# Interface edits in a minibinder against a YwqK family antitoxin

The target is a toxin-antitoxin system YwqK family antitoxin from Elusimicrobiota, or possibly one domain of it.

Target sequence: MVDIVRKTTSLNDPLHVGFVRTYYVDGKEVYSETLDKNLDIEKHSGTMPDGTVKEFFENGKLYFECEFKNGQRNGACKIYFDNGKVSIEKFYENGMLQGKARVFHPTGRLYKEFSYVDDIQDGKQVKYYPDGKVLETAEYKKGYLNGICKVYTPDGDLRSECTYKNDKIVGDKIIYHPNGTIALISPHKDGKPHGVTKKFSETGELIEEWFFEDGILTLKKVH

Starting binder sequence: MKEKIEYPLKEFFNMDIEDKELQEFIDEFLNGKINFEEFALQLQGLGQKKGKKFSAEELELIFK

Predicted starting complex, target first:
């Protein structure tokens, strides 16, 4: 296992958007790759060694650290803020993202946690406010939103909820008043409003009905 | 809607949200002139120019 230094240079050519990653062992270039805007390798030279790859801020602090084996990421990969705290943590097995991924606030508190199976997001996603209270929960399956999504206020109260099937809202989307009563309940079909959306006052009075057909408002009834 | 872009840039990357070049890229993205991938690469280049280091991968994970 060797220590590998990576340096990244953006290409500022109006005709070619991309960047170059250059890898050094003991100060000598051993591998380089040019990446396009889609992160596909356009060209490369040399041979990527096995070891720990590190990249640094201009001030010498650690920016990026990742294990590599057989030319692929394999193990923990971390990105840091310039204050030395972890910004992003991901895990690779044989070049593919696997398991938990985490994003942190600059304070070191967790911002977002989610999971990968074979490079594809799968499982629960949670986002947090800076004080550690839940901001949002969502469910993914095979890269698509699929399951219950809940959004919370900074005070920890449920603000809204809906259900996704393959990235499309199905059933009722519900939005709550600060006092916890329903403010809006909106049936959805194939990701679009459908049927009757009902709007309620903070005291529970039905104040409006919005009639939708295939996402198009056809009638609005005010009480 | 700019706030959904500006907040993460300021909070996570300590970018100067009053920078005119940054605002131009944000406007181009919000107006649909460039897609997210192009926007992220432009931000990475601007960040390097301003002494900030981050990648398009970081932007994707934080924004999405």
């Amino acid at each position: 296992m060797v220590d590998i230094v990576r340096k990244t240079t953006s290409l500022n050519d109006p005709l070619h958007v991309g960047f170059v990653r250059t890898y050094y062992v003991d100060g000598k270039e051993v591998y380089s790759e040019t990446l396009d805007k889609n992160l596909d390798i356009e060209k490369h030279s040399g041979t990527m060694p096995d070891g720990t790859v590190k990249e640094f801020f201009e001030n010498g602090k650690l920016y990026f650290e990742c294990e590599f084996k057989n030319g692929q990421r394999n193990g923990a990969c971390k990105i840091y803020f310039d204050n030395g705290k972890v910004s992003i943590e991901k895990f690779y097995e044989n070049g593919m993202l696997q398991g938990k991924a985490r994003v942190f606030h600059p304070t070191g508190r967790l911002y977002k946690e989610f999971s990968y199976v074979d490079d594809i997001q799968d499982g629960k996603q949670v986002k947090y406010y800076p004080d550690g209270k839940v901001l949002e929960t969502a469910e993914y399956k095979k890269g698509y939103l699929n399951g219950i999504c809940k959004v919370y206020t900074p005070d920890g109260d449920l603000r809204s909820e809906c259900t996704y099937k393959n990235d499309k809202i199905v059933g009722d989307k519900i939005i709550y008043h600060p006092n916890g009563t329903i403010a809006l309940i909106s049936p959805h079909k194939d990701g679009k409003p459908h049927g009757v959306t009902k709007k309620f006052s903070e005291t529970g009075e039905l104040i409006e009905e919005w009639f939708f057909e295939d996402g198009i408002l056809t009638l609005k009834k005010v009480h | 809607m700019k706030e959904k872009i500006e907040y993460p840039l300021k909070e996570f990357f300590n970018m100067d949200i009053e920078d005119k070049e940054l605002q131009e890229f944000i406007d181009e993205f919000l107006n649909g002139k460039i897609n997210f991938e192009e926007f992220a690469l432009q931000l990475q280049g601007l960040g390097q120019k301003k002494g900030k280091k981050f990648s398009a991968e970081e932007l994707e994970l934080i924004f999405k």

All structures and effects on binding described here come from computation, not from measurement.

## 1. Glu58Phe and Leu61Phe

Glu58Phe with Leu61Phe, both in binder helix 4: a worse predicted binder than the starting design. Neither sequence can be placed reliably on the target, so contacts cannot explain the difference. The starting design remains the template, meaning the best design so far, on which each new mutant is built.

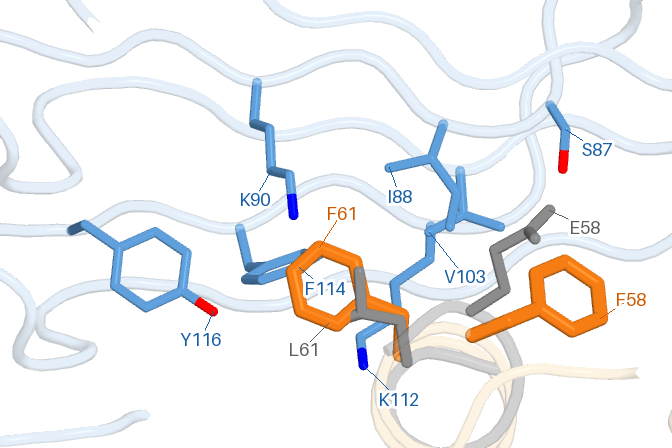
Glu58Phe and Leu61Phe, with old side chains in gray, new ones in orange, and target residues including Ile88, Lys90 and Phe114 in blue. Dashes in these pictures mark polar contacts in a single prediction; a bond that most other predictions lack is treated as absent in the text.

## 2. Gly45Leu

After Gly45Leu in helix 3, the binder is predicted to hold the target more tightly than the template does. The complex now has a well-defined arrangement, with Leu45 resting against target Phe19. Leucine offers a nonpolar surface that glycine lacks and also favors helix formation, and either property may contribute. This mutant becomes the template.

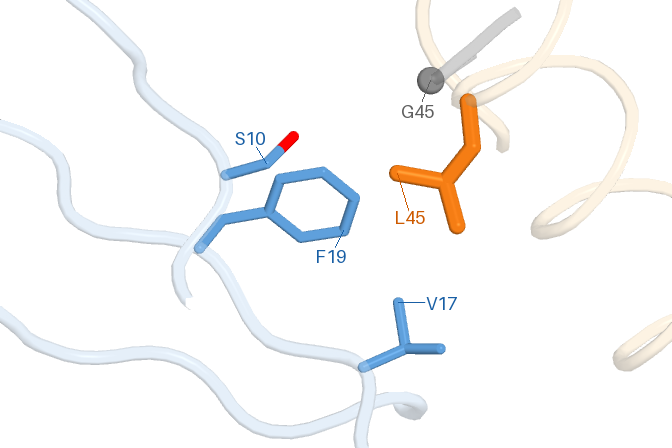
Gly45Leu with target Ser10, Val17 and Phe19.

## 3. Glu11Asp

If Glu11Asp is introduced into helix 1, the computed result is a large impairment of binding. In the template, Glu11 hydrogen-bonds to target His105 and lies against target Pro106, whereas the mutant has no dependable placement. Aspartate keeps the charge but is one methylene shorter, which suggests that reach matters here.

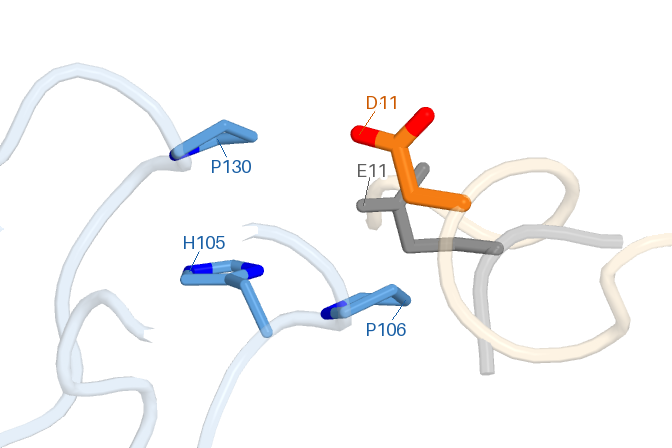
Glu11Asp with target His105, Pro106 and Pro130.

## 4. Gln42Val and Lys64Met

Gln42Val and Lys64Met together are expected to leave the binder less tightly bound than the template. Gln42, in helix 3, has no persistent target partner, while the C-terminal Lys64 hydrogen-bonds through its backbone to target Lys112. The mutant's position on the target is uncertain. Methionine could in principle keep a backbone bond, so the contacts do not explain the loss, and neither edit can be singled out.

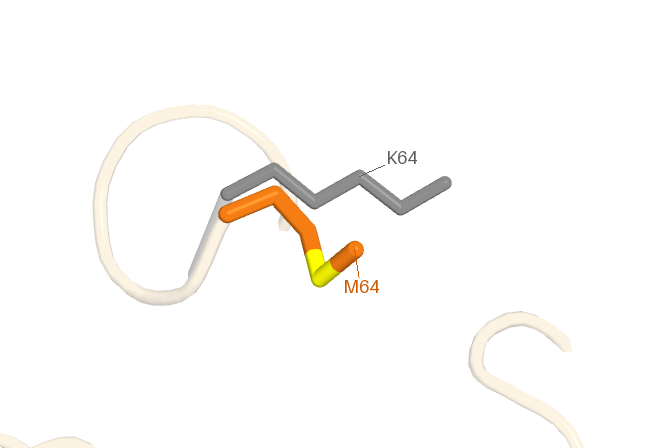
Lys64Met, with no target residue close enough to be drawn.

## 5. Gln44Phe

The Gln44Phe mutant looks, as modelled, like a worse binder than the template. Gln44 in helix 3 sits against target Phe19. A second aromatic ring might seem a natural partner, but the mutant has no convincing binding mode. The site may suit a slimmer, more flexible or more polar side chain.

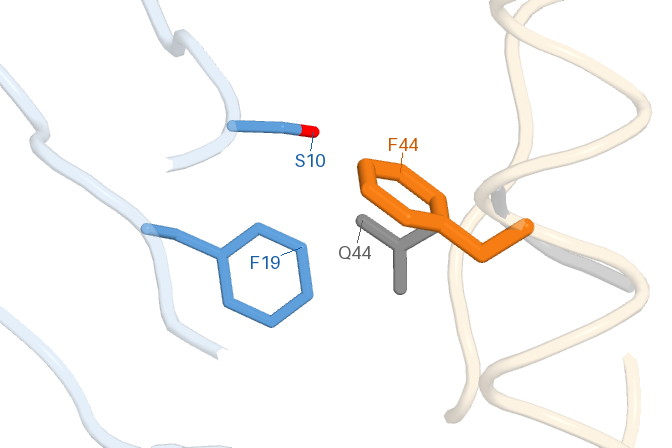
Gln44Phe with target Ser10 and Phe19.

## 6. Gln48Tyr

The Gln48Tyr mutant is predicted to show binding on par with the template. Gln48 in helix 3 hydrogen-bonds to target Ser10, and tyrosine exchanges that bond for packing against target Thr8 and Phe19. The gain and loss apparently balance, and the template keeps glutamine.

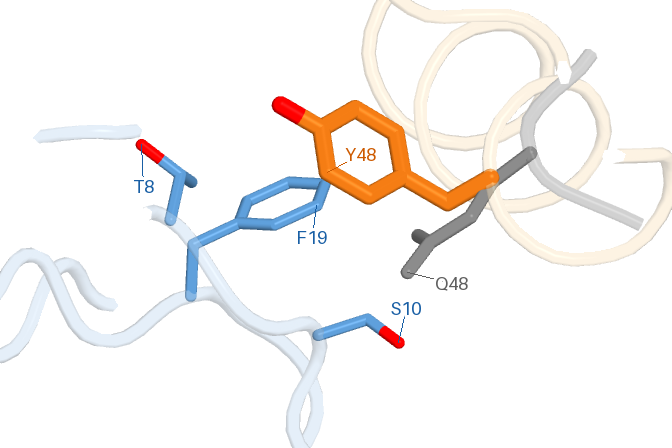
Gln48Tyr with target Thr8, Ser10 and Phe19.

## 7. Glu11Met and Glu57Trp

Glu11Met with Glu57Trp: a worse binder than the template, by prediction. The edits remove two carboxylates, one in helix 1 that hydrogen-bonds to target His105 and one in helix 4 that forms a salt bridge with target Arg73. The resulting complex is poorly defined. Losing either polar interaction could be responsible, as could the bulk of tryptophan.

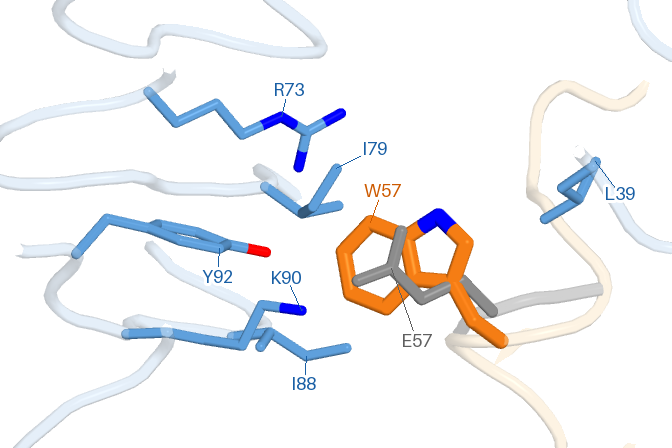
Glu57Trp with target residues including Arg73, Ile79 and Ile88.

## 8. Gln44Tyr

After Gln44Tyr, the modelled binder holds the target far more loosely than the template does. The contact between Gln44 and target Phe19 again gives way to an uncertain placement. Tyrosine adds a polar hydroxyl to the ring yet does not rescue the substitution, so aromatic bulk is the likelier difficulty in both mutants at this position.

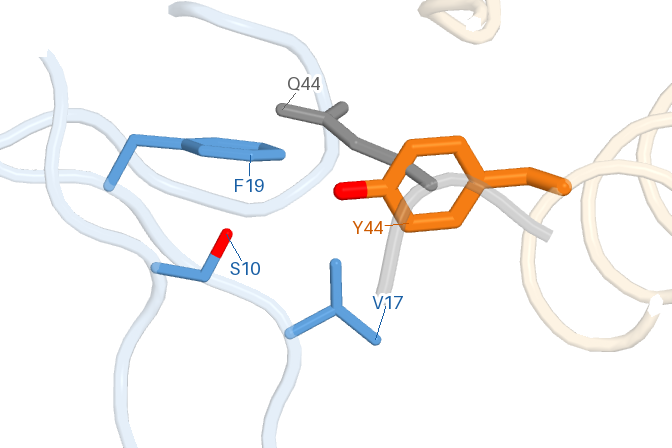
Gln44Tyr with target Ser10, Val17 and Phe19.

## 9. Tyr7His

If Tyr7His is introduced into helix 1, binding is predicted to be severely impaired relative to the template. Tyr7 only grazes target His105 and Pro130, yet the mutant cannot be positioned with any certainty. Such marginal contacts do not account for so large an effect.

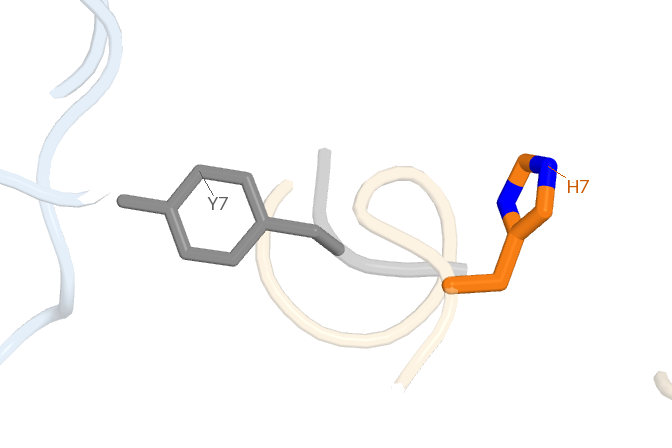
Tyr7His, with the old binder superimposed on the new pose and no target residue near enough to be drawn.

## 10. Phe12Arg and Glu37Lys

Phe12Arg and Glu37Lys together are expected to leave the binder far more tightly bound than the template. In helix 1, Phe12 lies against target Phe81, His105 and Tyr111. Arg12 keeps the contact with target Phe81 and adds hydrogen bonds to target Ser87 and the backbone of target Phe104. In helix 3, Glu37 has no stable partner, whereas Lys37 meets target Asn38.

Elsewhere, binder Gln48 shifts its hydrogen bond to the backbone of target Ser10 and gains contact with target Thr9, while binder Ile62 loses contact with target Val103. Arginine plausibly suits a site that combines an aromatic surface with hydrogen-bond acceptors, but the gain cannot be apportioned between the edits. Both enter the template, joining Leu45.

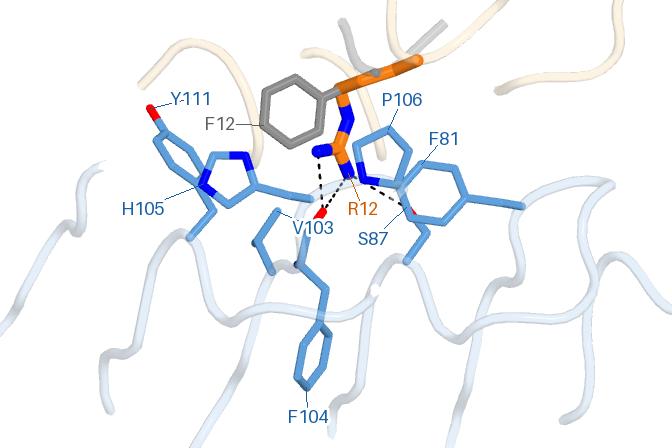
Phe12Arg with target residues including Phe81, Ser87 and Phe104.

## 11. Gln48Phe

The Gln48Phe mutant looks like a much worse binder than the template in the prediction. Gln48 now touches target Thr9 and Ser10 and hydrogen-bonds to the latter's backbone, while the mutant has no settled orientation. Ring size alone is an unlikely cause, since tyrosine is tolerated in the earlier template. The lack of any polar group may matter, or the site may be more demanding in the present template.

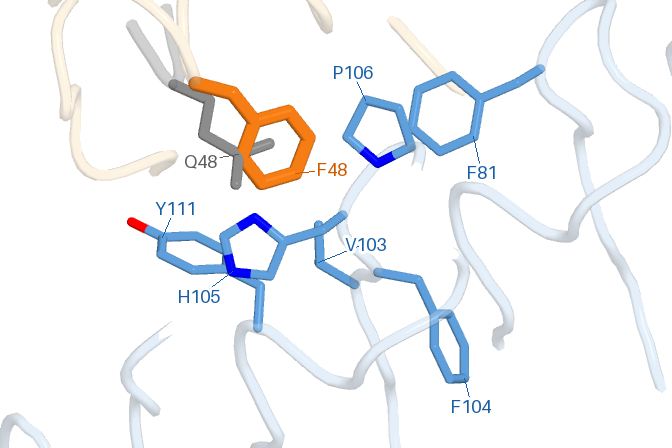
Gln48Phe, with the old binder superimposed on the new pose and target residues including Phe81, His105 and Tyr111.

## 12. Lys37His

The Lys37His mutant is expected to show weaker binding than the template. Lys37 rests against Asn38 in a target loop, but histidine makes no lasting contact with the target. The shorter, stiffer side chain probably cannot span the gap, and lysine is retained.

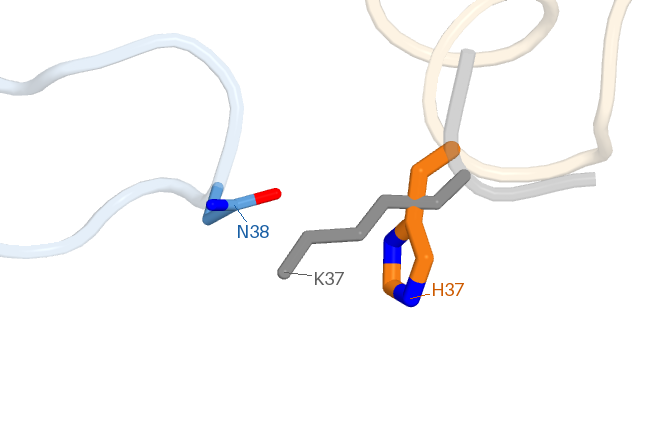
Lys37His with target Asn38.

## 13. Lys53Phe

Lys53Phe: a far worse predicted binder than the template. From a binder loop, Lys53 lies against target Glu55, Phe56, Phe57 and Tyr63 and forms a salt bridge with that glutamate. The mutant yields no trustworthy complex. Phenylalanine might suit the aromatic neighbors, but it cannot pair with the carboxylate, which may explain the loss.

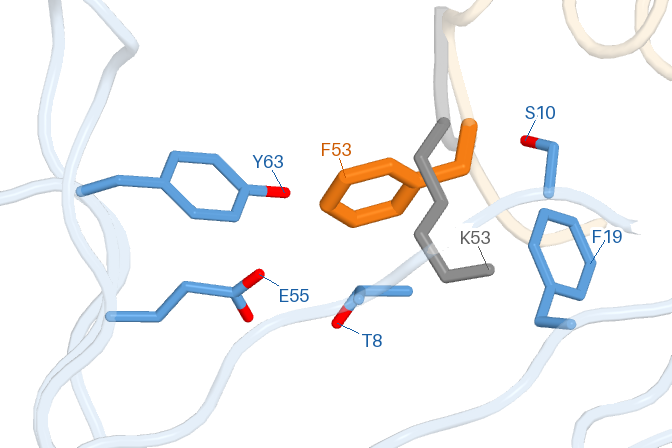
Lys53Phe, with the old binder superimposed on the new pose and target residues including Phe19, Glu55 and Tyr63.

## 14. Arg12Lys

After Arg12Lys, the binder's computed hold on the target is much looser than the template's. Arg12 engages target Phe81, Ser87 and Phe104, whereas the lysine mutant has no reliable placement. Positive charge alone thus appears insufficient. The flat guanidinium group of arginine can donate hydrogen bonds across a wider span than the amine of lysine, and this site may need that geometry.

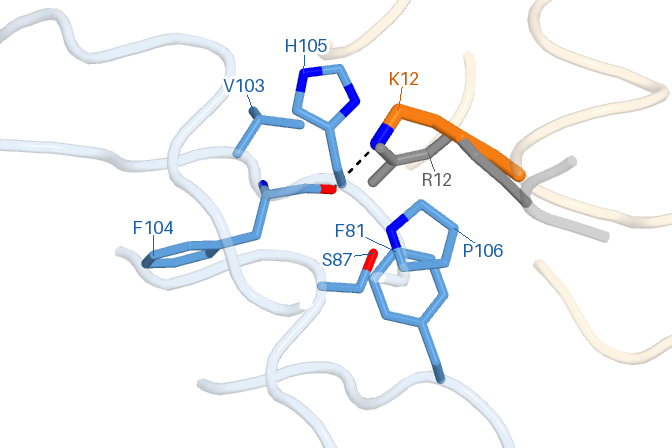
Arg12Lys with target residues including Phe81, Ser87 and Phe104.

## 15. Lys53Ile

If Lys53Ile is introduced, the prediction is a large loss of binding relative to the template. The salt bridge to target Glu55 is no longer possible, and the binding mode becomes uncertain. Aromatic and branched aliphatic replacements both fare badly, suggesting that this site needs the charged tip and long, flexible stem of lysine.

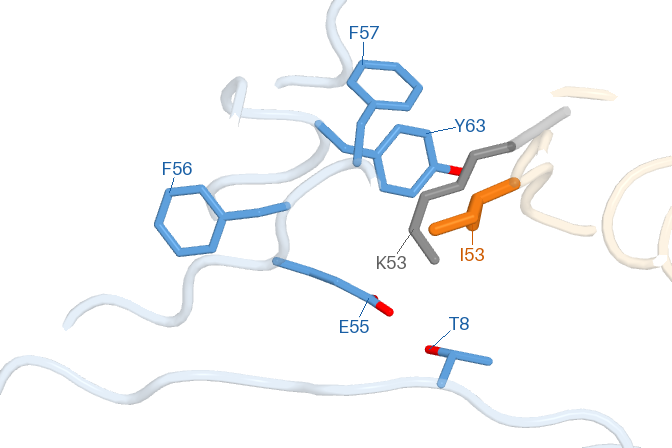
Lys53Ile with target residues including Glu55, Phe56, Phe57 and Tyr63.

## 16. Tyr7Asn

Tyr7Asn is predicted to leave the binder more tightly bound than the template. In this background, neither residue at position 7 keeps a consistent contact with the target. The changes appear at the far end of the binder's sequence, where the Ile62 backbone gains a hydrogen bond to target Lys112 and Lys64 settles against target Phe114. The benefit may be indirect, and the contacts do not explain why asparagine helps here while histidine harms the earlier template. The edit is kept.

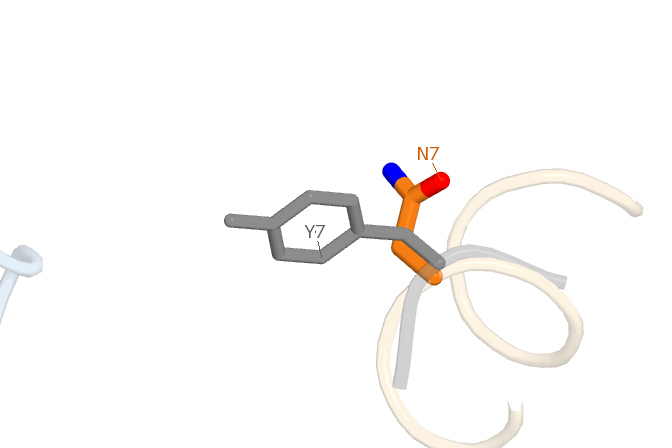
Tyr7Asn, with no target residue close enough to be drawn.

## The best design and what the target favors

The best design overall carries Tyr7Asn, Phe12Arg, Glu37Lys and Gly45Leu. It is predicted to bind far better than the starting design, with a confidently modelled interface.

Final binder sequence: MKEKIENPLKERFNMDIEDKELQEFIDEFLNGKINFKEFALQLQLLGQKKGKKFSAEELELIFK

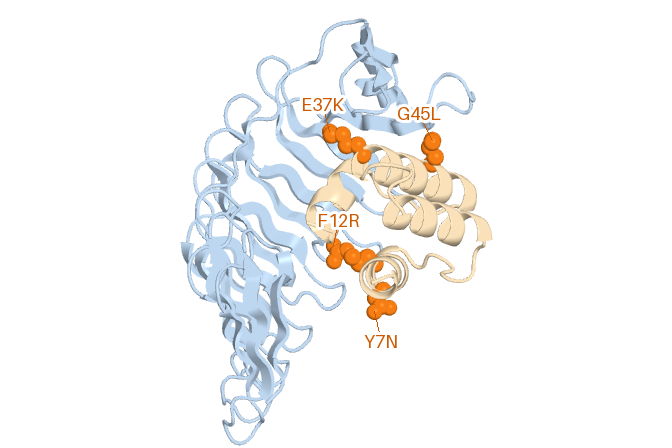
The whole final complex, with the target in pale blue, the binder in pale orange and side chains that differ from the start as orange spheres.

In helix 1, the predictions favor arginine at position 12, combining packing against target Phe81 with hydrogen bonds to target Ser87 and the Phe104 backbone. They also favor glutamate over aspartate at 11 and, for unclear reasons, asparagine at 7.

In helix 3, binder Leu41, Gln44 and Leu45 gather around target Phe19, with leucine preferred to glycine at 45. On either side, the predictions favor a long side chain at 37 to reach target Asn38, and one with a polar group at 48 near target Ser10.

Further along, binder Lys53 and Glu57 supply charges complementary to target Glu55 and Arg73. Binder Glu58 and the Ser55 backbone hydrogen-bond to target Tyr63, binder Leu61 covers target Ile88, Lys90 and Phe114, and the binder's C-terminal backbone engages target Lys112. Of these binder positions, only 53 is tested on its own.

The predictions disfavor aromatic rings at 44, phenylalanine at 48, hydrophobic replacements at 53 and histidine at 7 or 37. They also argue against the charge-preserving swaps at 11 and 12, where side-chain length and hydrogen-bond geometry appear to be decisive.